# A nanobody against the C40 family peptidase of Clostridium perfringens

Target sequence: SSVTTWSLLELGRAVPPSEMKRGDLLFFDTAGRNGHVGIWLGDGKFLNDSSSKGVSIGDLNSPYWKSNFNGNVRRIIE

Starting nanobody, numbered sequentially like the target: DVQLVESGGGLVQPGGSLRLSCAASESISSTDIMAWYRQGPGEQRELVAVITALGITFYADSVKGRFTISRDNAKNMVYLLMSNLRPEDTAVYYCNRVLSDPWGQGTQVTVSS

In silico complex, binder last:
Amino acid sequence: SSVTTWSLLELGRAVPPSEMKRGDLLFFDTAGRNGHVGIWLGDGKFLNDSSSKGVSIGDLNSPYWKSNFNGNVRRIIE
Amino acid sequence: DVQLVESGGGLVQPGGSLRLSCAASESISSTDIMAWYRQGPGEQRELVAVITALGITFYADSVKGRFTISRDNAKNMVYLLMSNLRPEDTAVYYCNRVLSDPWGQGTQVTVSS
Repeated sequence: SSVTTWSLLELGRAVPPSEMKRGDLLFFDTAGRNGHVGIWLGDGKFLNDSSSKGVSIGDLNSPYWKSNFNGNVRRIIE
Repeated sequence: DVQLVESGGGLVQPGGSLRLSCAASESISSTDIMAWYRQGPGEQRELVAVITALGITFYADSVKGRFTISRDNAKNMVYLLMSNLRPEDTAVYYCNRVLSDPWGQGTQVTVSS
């Protein structure tokens, strides 16, 4: 559900996408605005947790994820 | 380079349990995202479980509810507690930082009656 992703937007600090590093939270509009979250791994990849497969590796450069990434990034661990 | 040594595998009956251990040769960074992978005969290596620096865990659907990943940063250890094992869990299990090289030798888990 997208409800829990909204509370995650209040955690840590906002980070510009150009400064993303491993461990940062990335937000996507796949289930409504900020409806999905991933964890940045570097090199174009992020951890994804889908209802159909569980944990998997997503590619931010794929057309699907690129178009749904909304630019919101949060850093929880400094 | 951090070297990772997997252990704890073995032969177990269906329904059994095993605890796998992953010893790191150097301190595991508090920001590292650690994972267990497995590779069955003739299969590609697949991601099984992930634990973030904050201790948040994620699992492949095939192991959810049966496997538990944990970490002990003070001891440079990552663990995978496997319960209710099934024949399809038979594989070489590897520990690594997510999307990292190189790989250790792994530890063989064989589930057979």

All structures and binding effects described here came from computation, and none was measured.

## I33V

The first candidate shortened I33, in the binder's CDR1, to valine. In the starting design, which served as the first template, this isoleucine only grazed target residues R22, G23, I39, W40, L41 and L47.

Predicted affinity decreased sharply, and the replacement was discarded. The candidate could not be placed on the target with confidence, so there were no reliable new contacts to examine. Such light initial contacts did not explain so large a loss.

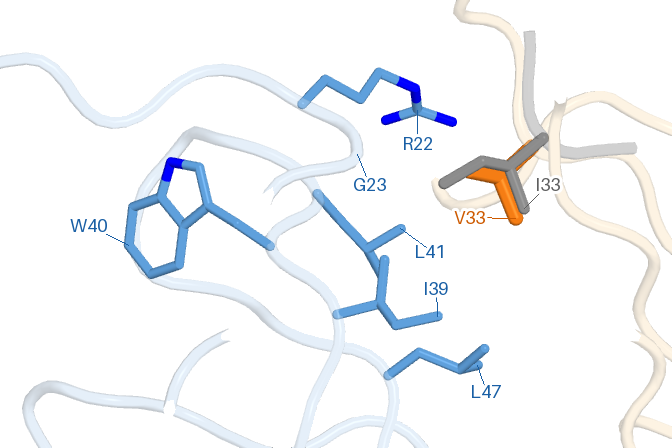
I33V beside target residues R22, G23, I39, W40, L41 and L47, with the old side chain in gray, the new one in orange and the target's residues in blue. Each close-up shows one of several predicted models, with close polar atoms joined by dashes; the text counts only contacts that most of the models share.

## F58L

In the binder's CDR2, F58 rested against target residues I39, D49 and V55. This candidate exchanged its ring for the smaller, aliphatic side chain of leucine.

The replacement was computed to be favorable, and the candidate became the template. L58 kept the contacts with D49 and V55 and gave up the one with I39. Leucine may have fitted this surface more comfortably than a flat, rigid ring while remaining hydrophobic enough to cover V55.

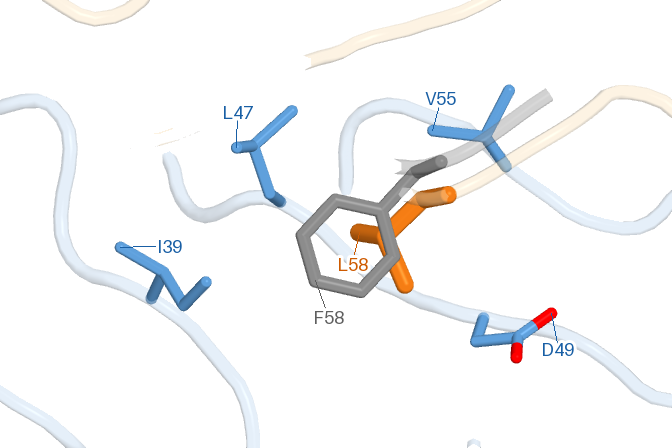
F58L with target residues I39, L47, D49 and V55.

## Y59N

Next came the neighboring CDR2 residue, Y59, whose backbone formed a hydrogen bond with the backbone of target V55. It was replaced by the small, polar asparagine.

The candidate was inferior by the score, and tyrosine stayed. N59 made the same backbone bond, so the contacts did not account for the difference. One possibility was that the tyrosine ring supported the binder's own structure, holding this stretch of backbone in position.

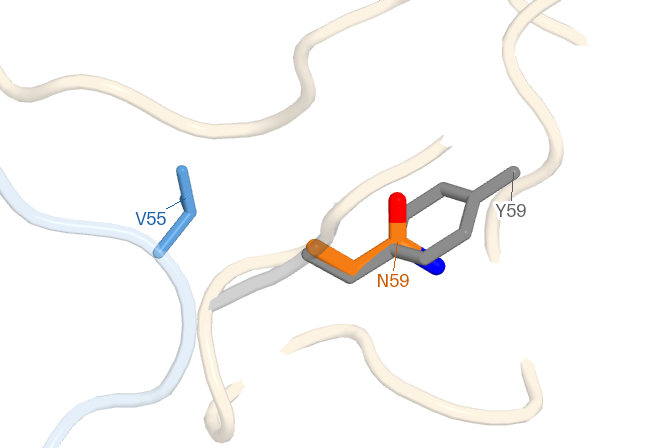
Y59N with target residue V55.

## L58V

The template's L58 lay against target D49 and V55. Valine offered similar hydrophobic chemistry in a side chain one carbon shorter.

This change was predicted to destabilize the complex severely and was not kept. No dependable binding arrangement emerged for the candidate. Valine branches right next to the backbone and has less reach than leucine, so it may have been unable to fill the same space.

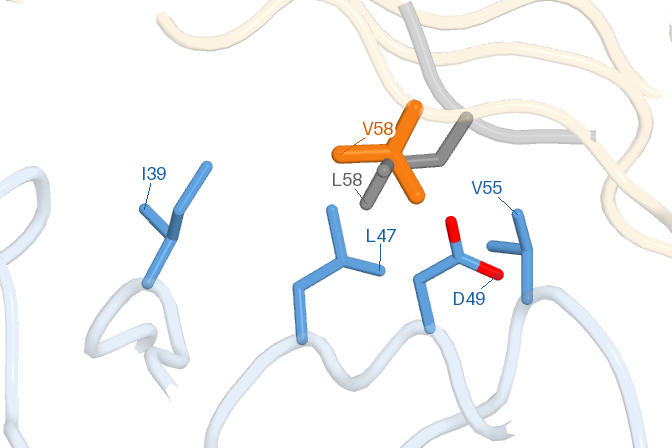
L58V with target residues I39, L47, D49 and V55.

## L58Y

Another candidate put tyrosine in place of the binder's L58, bringing a ring and a hydroxyl group to the position that touched target D49 and V55.

By the score, it was far inferior to the template, which kept its leucine. Y58 contacted I39, D49 and V55, just as the original phenylalanine had, while the salt bridge between binder framework residue K64 and target D49 disappeared. The ring again seemed a poorer fit, and its hydroxyl may have further disturbed the surroundings of D49.

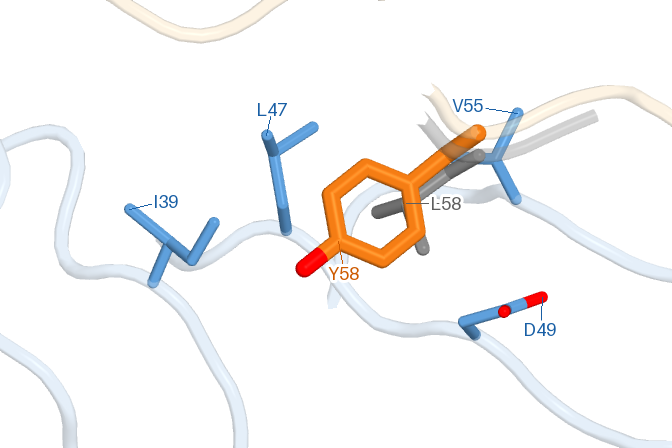
L58Y with target residues I39, L47, D49 and V55.

## S29L + T31S + L99D

This candidate combined three replacements in the binder. In CDR1, S29 had no persistent contact with the target, and T31 only brushed target I77. In CDR3, L99 leaned on target L41 and K45.

Predicted affinity increased, and all three replacements entered the template. Neither L29 nor S31 engaged the target steadily. D99 left L41 but stayed against K45 and formed a salt bridge with it. Elsewhere, binder D32 gained a salt bridge with target R22, binder V98 reached target L47, and binder D61 came close to the similarly charged target D49.

The new charge pairs were a plausible source of the gain, but because the replacements arrived together, none could be credited individually.

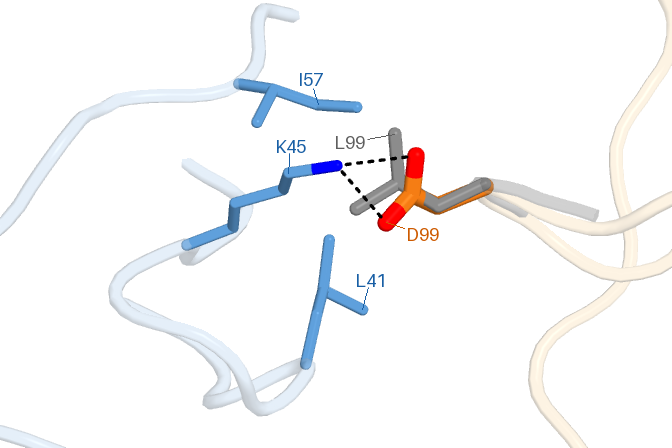
L99D with target residues L41, K45 and I57.

## I33V on the updated template

Valine was tried again at binder position 33. In the current template, I33 sat against target L47.

The replacement was computed to be unfavorable, and isoleucine was retained. V33 made only glancing contact with target R22, I39 and L47. The extra carbon of isoleucine probably helped it reach the hydrophobic surface there. Both templates thus preferred the longer side chain, although the penalty was smaller this time.

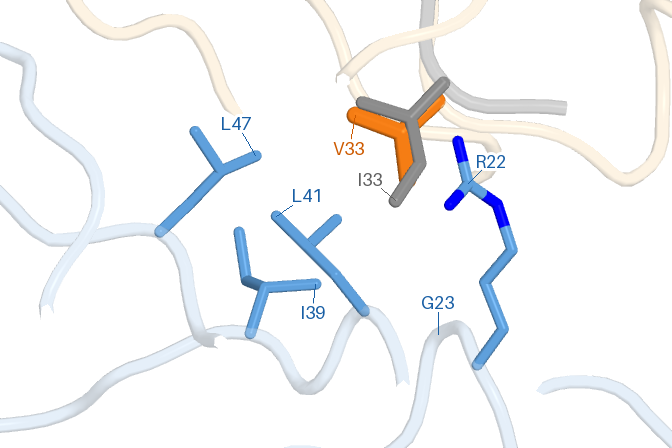
I33V with target residues R22, G23, I39, L41 and L47.

## L58W

Tryptophan, the largest amino acid, replaced the binder's L58, which still rested on target D49 and V55.

A large decrease in predicted affinity followed, leaving the template unchanged. W58 spread across target V37, G38, I39, L47, N48, D49 and V55. Meanwhile, binder D61 lost its hydrogen bond to the backbone of target G54, and binder D99 no longer lay snugly against target K45. D61 also moved away from the like charge of target D49, but any relief was evidently insufficient.

The bulky ring probably shifted the binder out of its preferred seat. Touching more of the target did not mean fitting it better.

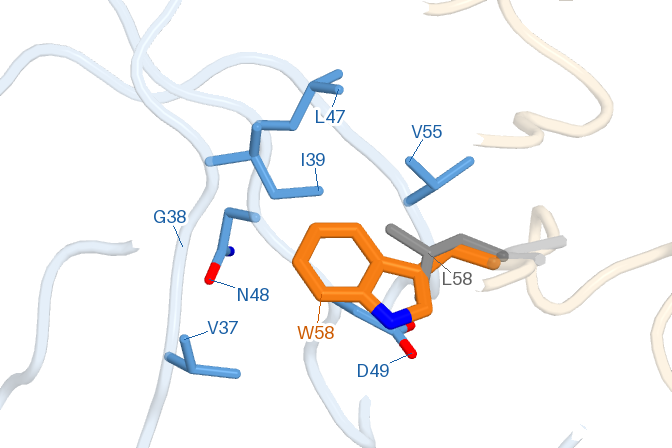
L58W with target residues V37, G38, I39, L47, N48, D49 and V55.

## L54Y

At another point in CDR2, the binder's L54 contacted target I76 and I77, near the end of the target chain. This candidate substituted tyrosine.

The replacement was predicted to stabilize the complex and was carried forward. Y54 preserved both contacts, extended to target G23 and L25, and formed a hydrogen bond with the backbone of G23. Nearby, binder T52 settled against target I39, and binder L58 traded target D49 for N48. Binder D99 lost its close packing with target K45 but kept the salt bridge.

Tyrosine likely suited this site because its ring could cover a hydrophobic patch while its hydroxyl could reach a polar backbone group.

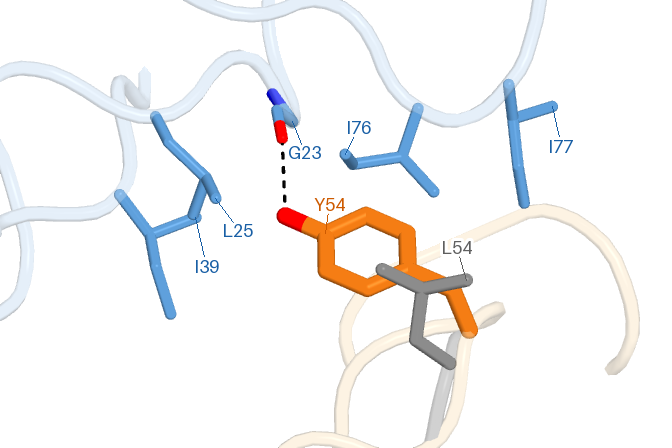
L54Y with target residues G23, L25, I39, I76 and I77.

## L58M

With the binder's L58 now touching target N48 and V55, the next candidate introduced methionine, which is similar in volume but unbranched.

Predicted affinity was essentially unchanged, so the template kept leucine. M58 maintained both contacts and added target I39 and L47, with no evident benefit. Taken together, the variants suggested that this site accepted a medium-sized, adaptable aliphatic side chain more readily than a short one or an aromatic ring.

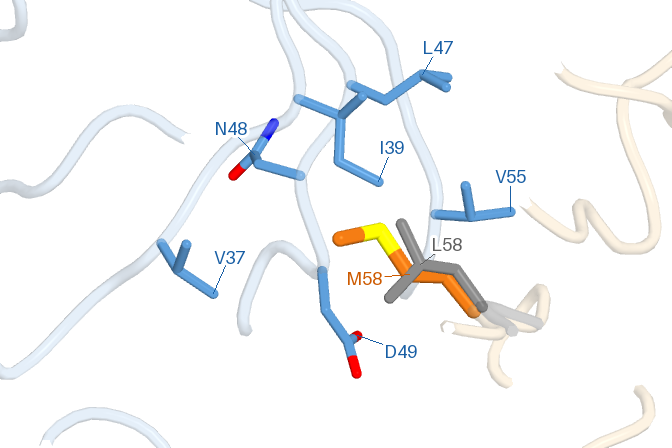
L58M with target residues V37, I39, L47, N48, D49 and V55.

## V98W

In CDR3, the binder's V98 nestled against target L41 and L47, and its backbone formed a hydrogen bond with target R22. It was enlarged to tryptophan.

The result was computed to be strongly unfavorable, and valine remained. W98 still touched L41 and L47 and also reached target I57, but the bond to R22 was gone. So were the salt bridge from binder D99 to target K45 and the contact between binder V50 and target V55. Making room for the ring probably displaced CDR3 and loosened other parts of the interface.

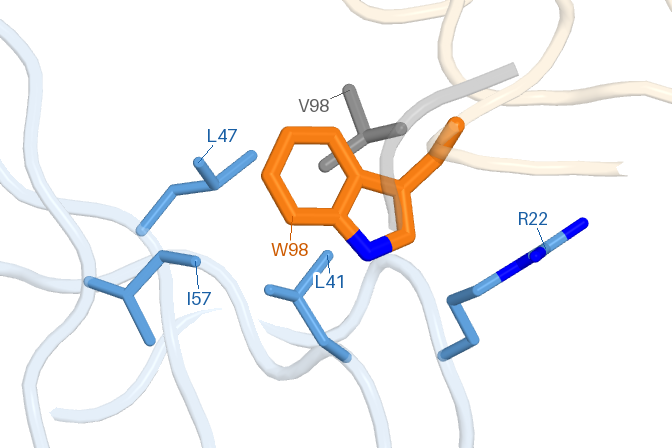
V98W with target residues R22, L41, L47 and I57.

## T52V

The binder's T52, in CDR2, lay against target I39. Valine has nearly the same shape as threonine, with a methyl group in place of the hydroxyl.

This candidate was inferior by the score and was set aside. V52 hardly reached I39, and binder D32 lost its salt bridge with target R22. Although the partner residue was hydrophobic, greater hydrophobicity did not help. The threonine hydroxyl may have organized the binder's loops, though no contact with the target demonstrated such a role.

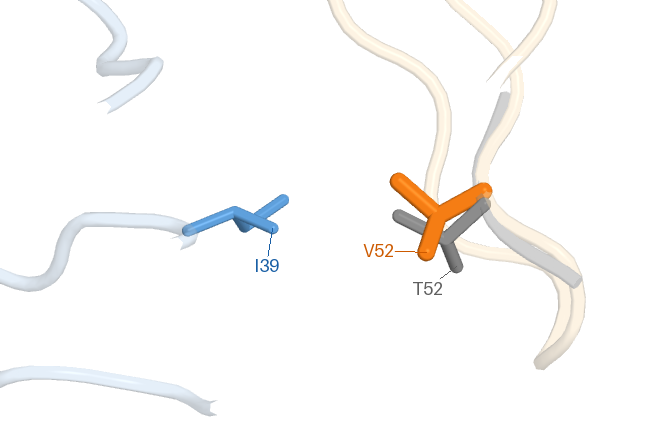
T52V with target residue I39.

## T52I

Isoleucine was then tried in place of the binder's T52, presenting a longer hydrophobic side chain to target I39.

Predicted affinity decreased, and the template kept threonine. I52 maintained contact with I39, and binder A53 gained one with target I77. However, binder Y54 lost both its hydrogen bond to the backbone of target G23 and its contact with target L25. The replacement seemed to reposition CDR2 at the tyrosine's expense, again suggesting that threonine helped shape the loop.

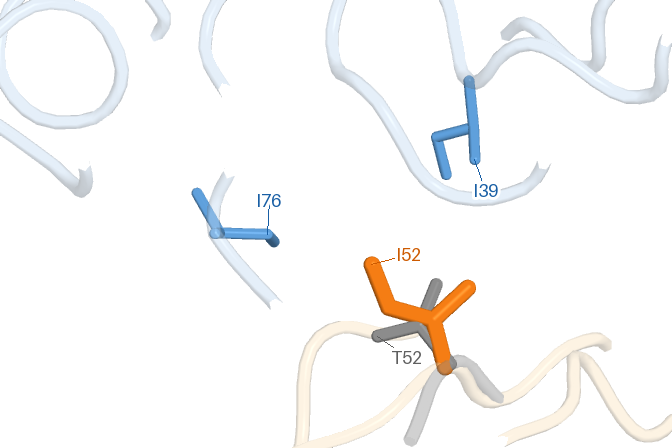
T52I with target residues I39 and I76.

## D99G

The binder's D99 formed a salt bridge with target K45. Replacing it with glycine removed the side chain and its charge.

The change was computed to be roughly neutral, and aspartate stayed in the template. G99 had no lasting contact with the target, so the bridge apparently contributed little net benefit. Charged groups pay a price for shedding water, which can cancel much of their attraction. This was a further reason not to attribute the earlier combined gain to that bridge.

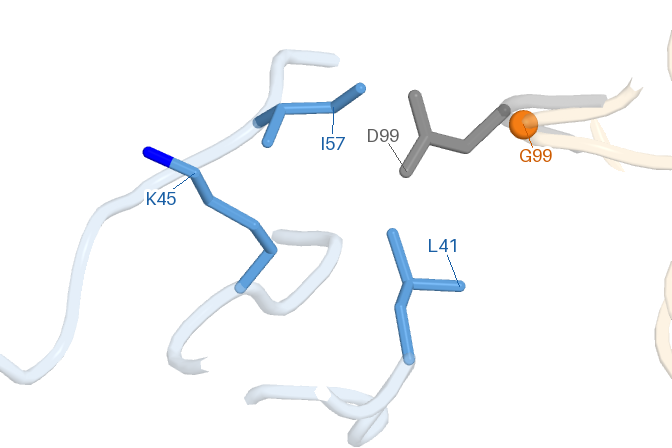
D99G with target residues L41, K45 and I57.

## V50F

At the start of CDR2, the binder's V50 sat against target L47 and V55. This candidate replaced it with the larger, aromatic phenylalanine.

It was predicted to destabilize the complex substantially and was not adopted. F50 kept both contacts and added target I39, while binder T52 lost its contact with I39 and binder L58 regained one with target D49. The ring probably crowded an area that was already filled, forcing its neighbors to rearrange.

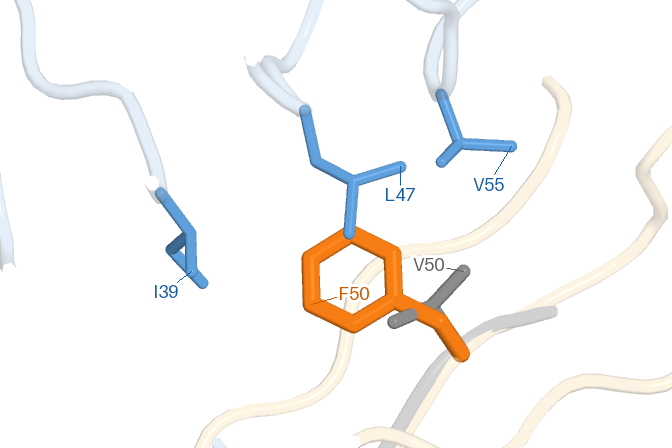
V50F with target residues I39, L47 and V55.

## T52G

Glycine replaced the binder's T52, removing the side chain that contacted target I39.

The candidate was far inferior by the score, and threonine was retained. G52 made no consistent contact with the target. Binder D32 lost its salt bridge with target R22, and binder Y54 lost its hydrogen bond to the backbone of target G23 and its contact with L25. New contacts from binder A53 to target I77 and from Y54 to target L11 did not compensate.

All three replacements of T52 had removed its hydroxyl and disrupted interactions made by other residues. Glycine also removed bulk and added flexibility, which may explain its larger penalty.

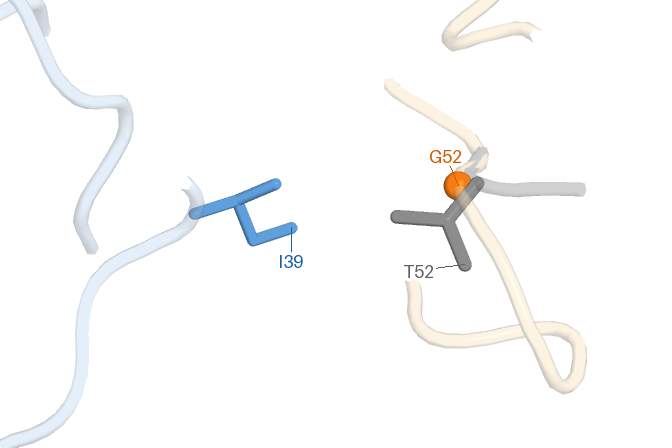
T52G with target residue I39.

## The final design

The best design overall was the template established by L54Y, carrying S29L + T31S + L54Y + F58L + L99D. Its predicted affinity was far higher than that of the starting nanobody, and its interface was modelled with confidence.

Final sequence: DVQLVESGGGLVQPGGSLRLSCAASESILSSDIMAWYRQGPGEQRELVAVITAYGITLYADSVKGRFTISRDNAKNMVYLLMSNLRPEDTAVYYCNRVDSDPWGQGTQVTVSS

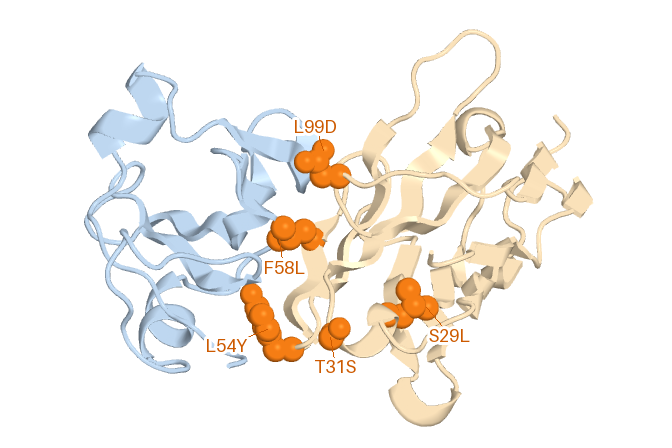
The whole final complex, with the target in pale blue, the binder in pale orange and the side chains that differ from the start as orange spheres.

## What this target wants from a binder

The predictions favored compact side chains against the hydrophobic surface formed by target I39, L41, L47 and V55. In the binder, this meant valine at 50 and 98, isoleucine at 33, leucine or methionine at 58, and threonine at 52, where the hydroxyl seemed to matter. A larger residue was favored at binder position 54, where tyrosine covered target L25, I76 and I77 and bonded to the backbone of G23. Binder I56, against target L8 and L25, and framework L47, against target V55, added hydrophobic contacts but were never varied.

Polar interactions completed the modelled interface. Binder Y59 and D61 bonded to the backbone of target K53, G54 and V55, and the backbone of binder V98 bonded to target R22. Salt bridges joined binder D32, K64 and D99 to target R22, D49 and K45, respectively. Only the D99 bridge was tested directly, and it appeared dispensable.

The predictions argued against aromatic bulk at binder positions 50, 58 and 98, shortening 33 or 58 to valine, asparagine at 59, and removing threonine from 52. They favored side chains that fitted their own sites while leaving neighboring interactions intact.